Student: The target is ureidoglycolate hydrolase from the Terrabacteria group: MKPVEITSINFQEFGILYNMTSPSKGTGWVNQSSGDGWEDTNTAIPVIDSLASLGYTFGSGVPFTAHEMERHMHTQEALFCQNEPIVFLVAPATNENAPNANEIVPVLLRPGQVAVLHRGVWHSSAHGLTKPAHYYWMALCYKNEPTEWQPISGGPIHVE

The starting minibinder is: SEDELYREMLRQLKSLDADAIAEAMDIIAEMGEDPENEFIKATNSDRVLDVLAMFRDAYEDGNENAIQTYAAYMYGEISFFLIQKNQ

A model of the two together, with the target as the first chain:
């Protein structure tokens, strides 16, 4: 599968997509304000509705093969890149215990974009578009996370 | 059925049609008037009511980005509720 621009799909079933650097071109609503020597943009809705950790993860590059995905039934997850655009898989939240390959979308998230995944949405780890890269995430983390990584039904998925 | 109602609301909330979204939001607002409503009891009801108010302002202003943001929020809440309900 080839990555698709996250702005090219109707993202509402997976989460809320914000464009923090070009808000008029995004799908998500942001508040903007400014003062002497600063300009500010913040999301109109809290991205995580509970106490959240901030994560920092190093991913390999494209191409990659995903054999499994995870979901978080207790938290949203916000994802955003450091500098390098990132690619990750999403699939809709369902009452099934595994993601289905026919519902998977490989999305490309660029600097300034923030994807906030709904609880229960299946996702992979993220990978740098042109090279291995770091990215950030926010979610509630706790010791007894009930969700494990699950094999992709009808997978694996190869992204190039 | 009740599940069919929620699935129709999800179809409306993920659309790009502000009037379809408004129909789903009206149903959610009616649910919010009943403290015994299963969805309202299962969600952060204060946040849902806040988002409904922000949606109404966005709809009156024709602010499509805000409409879609609030629709996406409600999609996530309804979708998660359905998953939990049908376990």
């Amino acid at each position: 599968m080839k990555p698709v621009e996250i702005t090219s799909i109707n993202f509402q079933e997976f989460g809320i997509l914000y464009n923090m650097t070009s808000p008029s071109k995004g799908t998500g609503w942001v508040n903007q304000s400014s003062g002497d020597g600063w300009e500010d943009t913040n999301t109109a809705i809290p991205v995580i509705d509970s106490l959240a950790s901030l994560g920092y993860t190093f991913g390999s590059g494209v191409p990659f093969t995903a054999h499994e995905m995870e979901r978080h039934m207790h938290t949203q997850e916000a994802l955003f890149c450091q500098n390098e655009p990132i690619v990750f898989l999403v699939a809709p939240a369902t009452n099934e215990n595994a993601p289905n390959a026919n519902e998977i979308v490989p999305v490309l998230l660029r600097p300034g974009q923030v994807a906030v995944l709904h609880r229960g949405v299946w996702h992979s780890s993220a990978h740098g578009l042109t090279k291995p890269a770091h990215y950030y995430w926010m979610a509630l983390c706790y010791k007894n996370e009930p969700t494990e990584w699950q094999p992709i039904s009808g997978g694996p998925i190869h992204v190039e | 059925s009740e599940d069919e109602l929620y699935r129709e609301m999800l179809r409306q909330l993920k659309s790009l049609d502000a009037d379809a979204i408004a129909e789903a939001m009206d149903i959610i607002a009616e649910m919010g008037e009943d403290p015994e409503n299963e969805f309202i009891k299962a969600t952060n009801s204060d946040r849902v009511l806040d988002v409904l108010a922000m949606f109404r302002d966005a709809y009156e202003d024709g602010n499509e980005n805000a409409i879609q943001t609030y629709a996406a929020y409600m999609y996530g809440e309804i979708s998660f509720f359905l998953i939990q309900k049908n376990q």

Tutor: All structures and binding effects here are computed, not measured.

Student: What happens with the binder edits Asn65 to Tyr and Ala72 to Asn?

Tutor: Asn65 grazes the target's loop around Gly26; Ala72 packs against target Gln12 and Ile16 and hydrogen-bonds through its backbone to His118. The mutant is predicted to be strongly deleterious, with no reliable docking. Either larger side chain might crowd the interface.

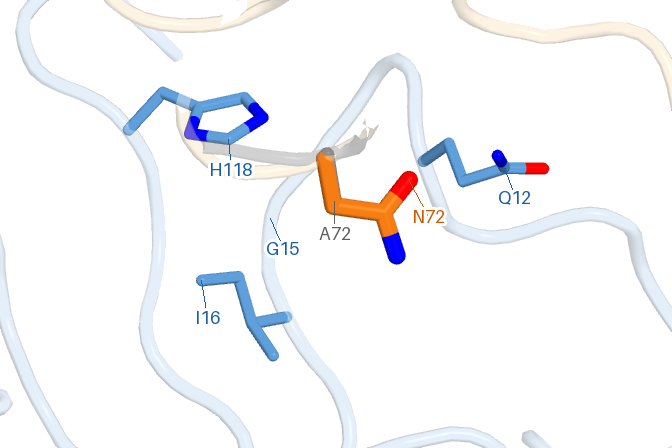
Ala72 to Asn, overlaid on the earlier pose near target Gln12, Ile16 and His118, with the old side chain gray, the new orange and the target blue. The close-ups each come from a single predicted structure, whose polar contacts are dashed; the discussion ignores those that don't recur across predictions.

Student: And Leu13 to Lys with Ile83 to Val?

Tutor: Leu13 makes a backbone hydrogen bond to target Gln12; Ile83 rests on target Ala93 and Thr94. The pair is predicted to be severely deleterious, leaving the pose uncertain. Both edits reduce hydrophobic surface, which may matter.

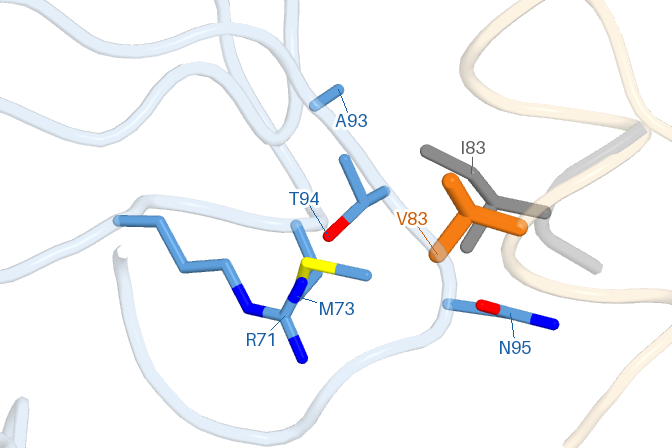
Ile83 to Val near target Met73, Ala93 and Thr94.

Student: What about Gln68 to Met and Tyr75 to Lys?

Tutor: Gln68 brushes target Gln12 and Thr27, while Tyr75 lies against Gln12 and Glu13. The predicted effect is deleterious. Met68 hardly engages, and Lys75 hydrogen-bonds to Gln12 but leaves Glu13. Binder Lys14 and Ser15 lose contacts too, suggesting the ring helps seat this region.

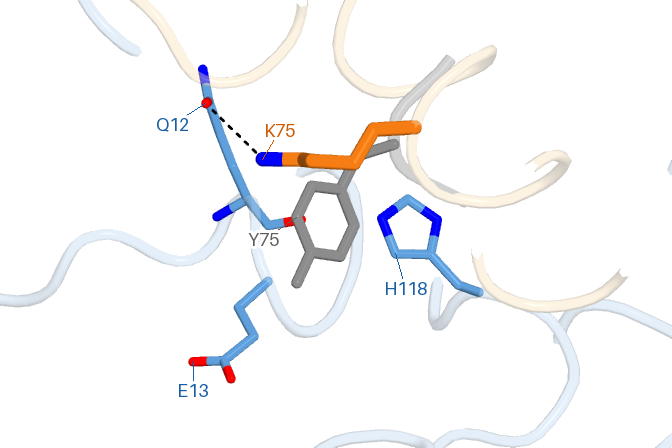
Tyr75 to Lys near target Gln12 and Glu13.

Student: Tyr73 to Pro and Ser79 to Ala?

Tutor: Tyr73 packs against target Ile45, and Ser79 skims target Ala93. This mutant is predicted to be neutral. Ala79 makes no lasting contact, but Pro73 reaches both Ile16 and Ile45, perhaps offsetting proline's usual cost in a helix.

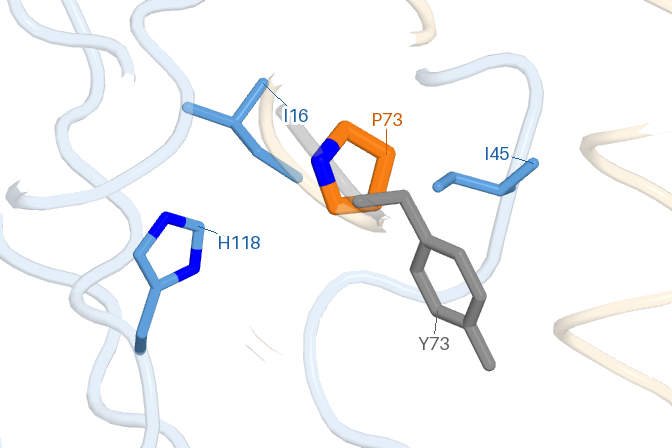
Tyr73 to Pro near target Ile16 and Ile45.

Student: How about Lys14 to Met, Arg47 to Gln and Ser79 to Gln?

Tutor: Lys14 forms a salt bridge with target Glu13 and a backbone bond to Asn10. Arg47 leans on target Pro46, and Ser79 skims Ala93. The prediction is again neutral. On the target, Met14 packs against Gln12 and Glu13, Gln47 against Pro46 and Asp49, and Gln79 against Ala93, possibly compensating for the lost bonds.

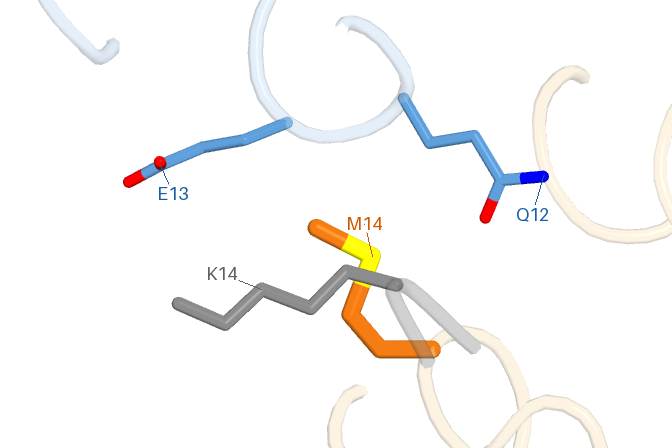
Lys14 to Met near target Gln12 and Glu13.

Student: Leu13 to Tyr with Gln84 to Glu?

Tutor: Leu13 has its backbone bond to target Gln12, and Gln84 grazes target Met73. Together they are predicted to be beneficial, giving a new running best. Tyr13 keeps the bond and Glu84 has no stable contact, so the contacts don't explain the gain.

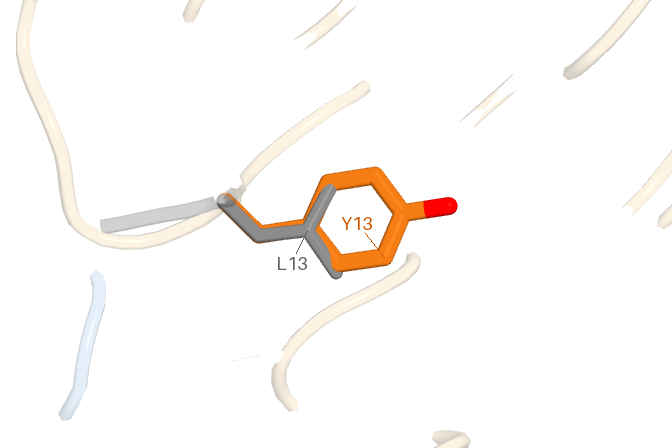
Leu13 to Tyr, with no target residue close enough to draw.

Student: From there, Ser15 to Phe, Ala66 to Tyr and Gln87 to Ile?

Tutor: Ala66 sits against target Trp29; Ser15 and Gln87 only brush target Gln12 and Met73, respectively. A strongly deleterious effect is predicted, and no dependable pose emerges. Tyrosine may not fit beside Trp29, though any of the edits could be responsible.

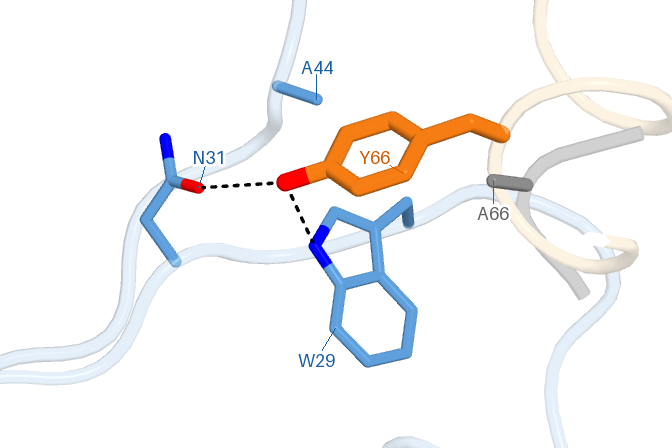
Ala66 to Tyr near target Trp29, Asn31 and Ala44.

Student: Leu16 to Ala and Gln68 to Leu?

Tutor: Both lightly touch target Gln12, with Leu16 also near Asn10 and Gln68 near Thr27. The mutant is predicted to be highly deleterious and does not dock convincingly. Such faint contacts explain little, though position 68 may prefer a polar side chain.

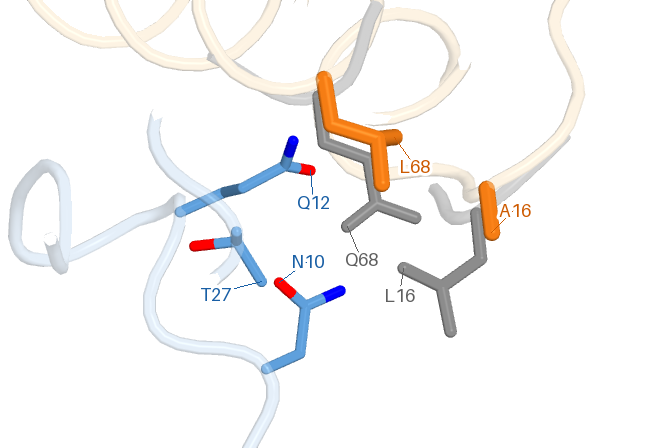
Gln68 to Leu and Leu16 to Ala near target Asn10, Gln12 and Thr27.

Student: Lys41 to Leu with Tyr70 to Phe?

Tutor: Lys41 makes no lasting target contact, and Tyr70 packs against target Ile45. The predicted effect is strongly beneficial, so this becomes the running best. Leu41 stays uninvolved and Phe70 keeps Ile45. Binder Leu16 now packs against target Asn10 and Gln12, and binder Glu64 pairs with target Lys25. Dropping the hydroxyl may suit a nonpolar neighbor, but neither edit is tested alone.

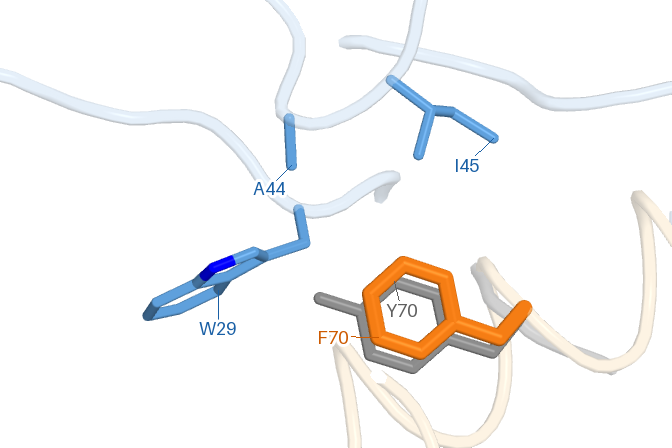
Tyr70 to Phe near target Trp29, Ala44 and Ile45.

Student: Thr69 to Val, Tyr75 to Met and Gln87 to Glu?

Tutor: Thr69 nestles against target Ile16, Gly28 and Trp29, hydrogen-bonding to Trp29's backbone. Tyr75 covers target Gln12 and Glu13; Gln87 grazes Arg71 and Met73. These edits are predicted to be severely deleterious, with no trustworthy pose. Valine lacks threonine's hydrogen-bonding hydroxyl, and losing Tyr75's ring may add to the cost.

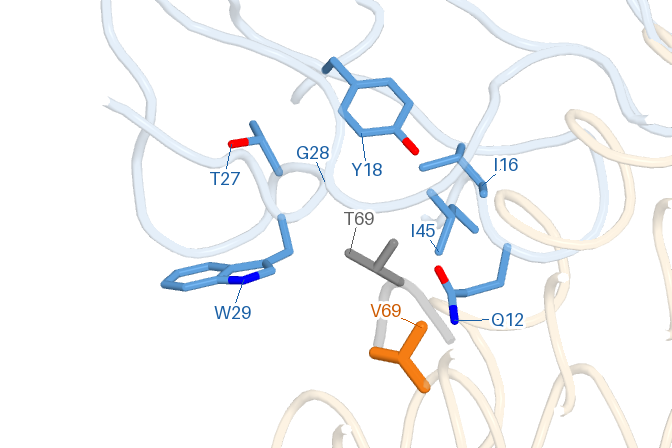
Thr69 to Val, overlaid on the earlier pose near target Ile16, Gly28 and Trp29.

Student: Leu16 to Trp and Tyr73 to Ile?

Tutor: Leu16 packs against target Asn10 and Gln12; Tyr73 touches target Ile45 and now hydrogen-bonds to Asp49. The prediction is strongly deleterious. Trp16 keeps both partners, while Ile73 trades its own for target Ile16. Leaving Ile45, which the tolerated proline retained, may hurt, as may tryptophan's bulk.

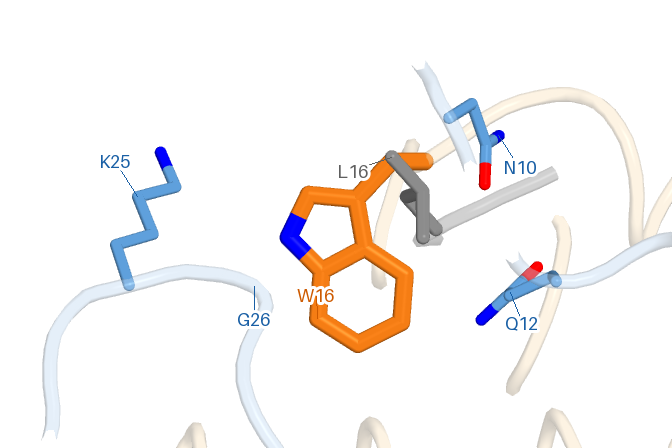
Leu16 to Trp near target Asn10 and Gln12.

Student: Asn65 to Asp, Gln68 to Asn and Phe80 to Val?

Tutor: Asn65 touches target Lys25 and hydrogen-bonds to the surrounding loop's backbone. Gln68's backbone bonds to target Gln12, and Phe80 lies on target Met73 and Arg119. This mutant is predicted to be beneficial and becomes the running best. Asp65 retains Lys25 and the Gly26 bond, the other two keep their partners, and binder Ile83 gains target Met73. A negative charge near Lys25 plausibly helps, though the edits share the credit.

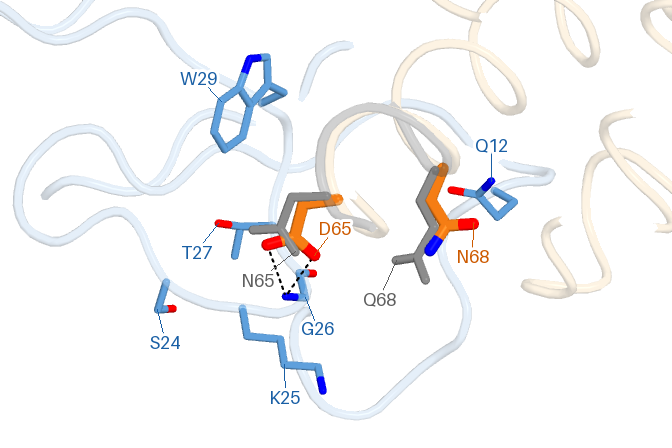
Asn65 to Asp and Gln68 to Asn near target Gln12, Lys25 and Gly26.

Student: Leu16 to Thr with Arg47 to Asn?

Tutor: Leu16 contacts target Asn10 and Gln12; Arg47 rests on target Pro46 and now forms a salt bridge with Asp49. The pair is predicted to be deleterious. Thr16 loses Asn10, and Asn47 keeps only a hydrogen bond to Asp49. Both may be too short.

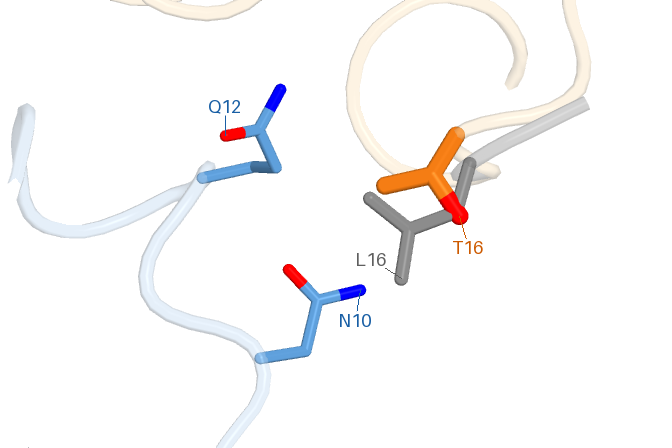
Leu16 to Thr near target Asn10 and Gln12.

Student: Gly76 to Asp and Glu77 to Lys?

Tutor: Gly76 brushes target His118; Glu77 pairs with target Arg119 but lies near the like-charged Asp49. The predicted result is deleterious. Asp76 bridges to Arg119 and Lys77 to Asp49, yet each also approaches a like charge, and binder Arg47 loses its bridge. Those costs probably outweigh the new pairs.

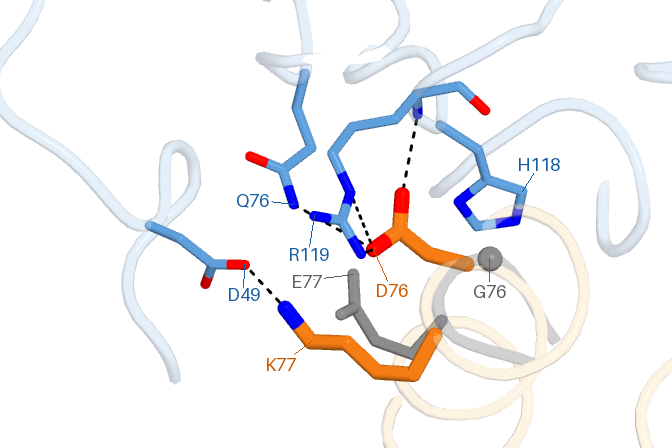
Gly76 to Asp and Glu77 to Lys near target Asp49, His118 and Arg119.

Student: Leu16 to Ala, Asp65 to Ala and Ile83 to Leu?

Tutor: On the target, Leu16 contacts Asn10 and Gln12, Asp65 holds Lys25 and Gly26, and Ile83 covers Met73 and Ala93 through Asn95. The mutant is predicted to be highly deleterious. Leu83 keeps its partners, but Ala16 disengages and Ala65 touches only target Trp29, making the alanines the likelier cause.

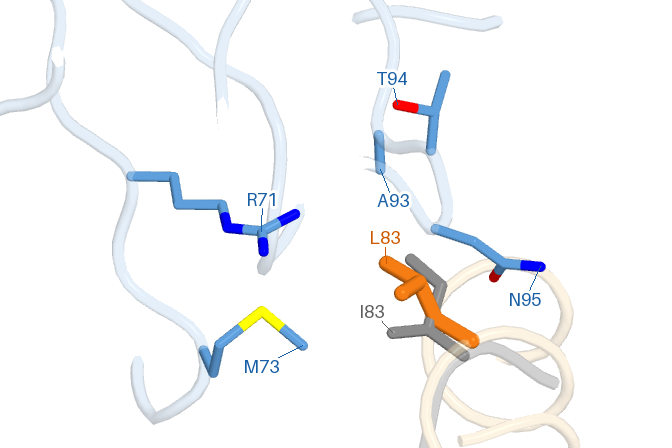
Ile83 to Leu near target Met73, Ala93, Thr94 and Asn95.

Student: Arg47 to Ala and Asn68 to Gln?

Tutor: Arg47 engages target Pro46 and Asp49; Asn68's backbone bonds to target Gln12. A strongly deleterious effect is predicted. Gln68 preserves the bond, whereas Ala47 scarcely reaches Asp49. Since glutamine at 47 kept Pro46 in a neutral mutant, lost reach may matter as much as lost charge.

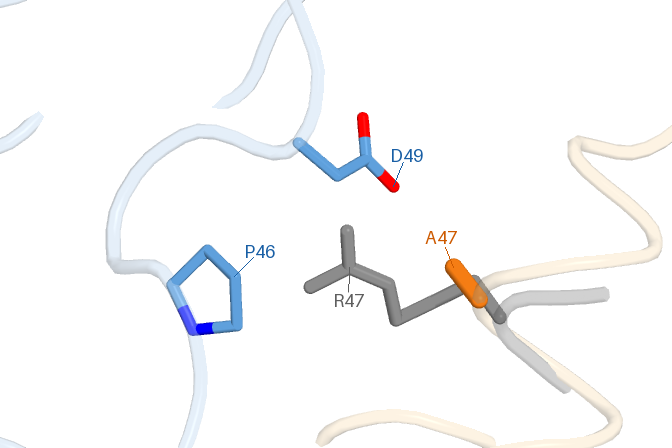
Arg47 to Ala near target Pro46 and Asp49.

Student: Which design is best overall?

Tutor: The one carrying Leu13 to Tyr, Lys41 to Leu, Asn65 to Asp, Gln68 to Asn, Tyr70 to Phe, Phe80 to Val and Gln84 to Glu. It docks confidently and is predicted to be far better than the start: SEDELYREMLRQYKSLDADAIAEAMDIIAEMGEDPENEFILATNSDRVLDVLAMFRDAYEDGNEDAINTFAAYMYGEISVFLIEKNQ

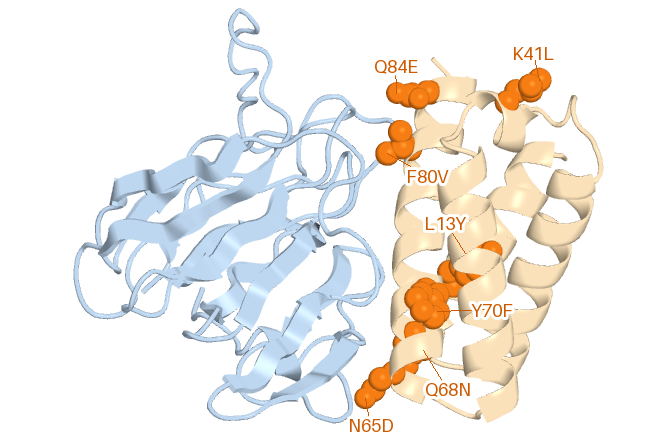
The final complex, target pale blue and binder pale orange, with changed side chains as orange spheres.

Student: What does this target want from a binder?

Tutor: With the caution that edits come in groups, the predictions favor a helix with small Ala66 and Ala72 against target Trp29 and Gln12, and Thr69 hydrogen-bonding to Trp29's backbone. They favor binder Phe70 and Tyr73 on target Ile45, Tyr75 on Glu13, and aliphatic Val80 and Ile83 around Met73. Off that helix, binder Leu16 suits target Asn10 and Gln12.

Among charges, they favor binder Glu64 and Asp65 by target Lys25, Glu77 by Arg119, and a long Arg47 reaching Pro46 and Asp49. They disfavor bulk at binder 66 or 72, nonpolar replacements at 65, 68 or 69, shortening 16 or 47, and rearranging the charges between target Asp49 and Arg119.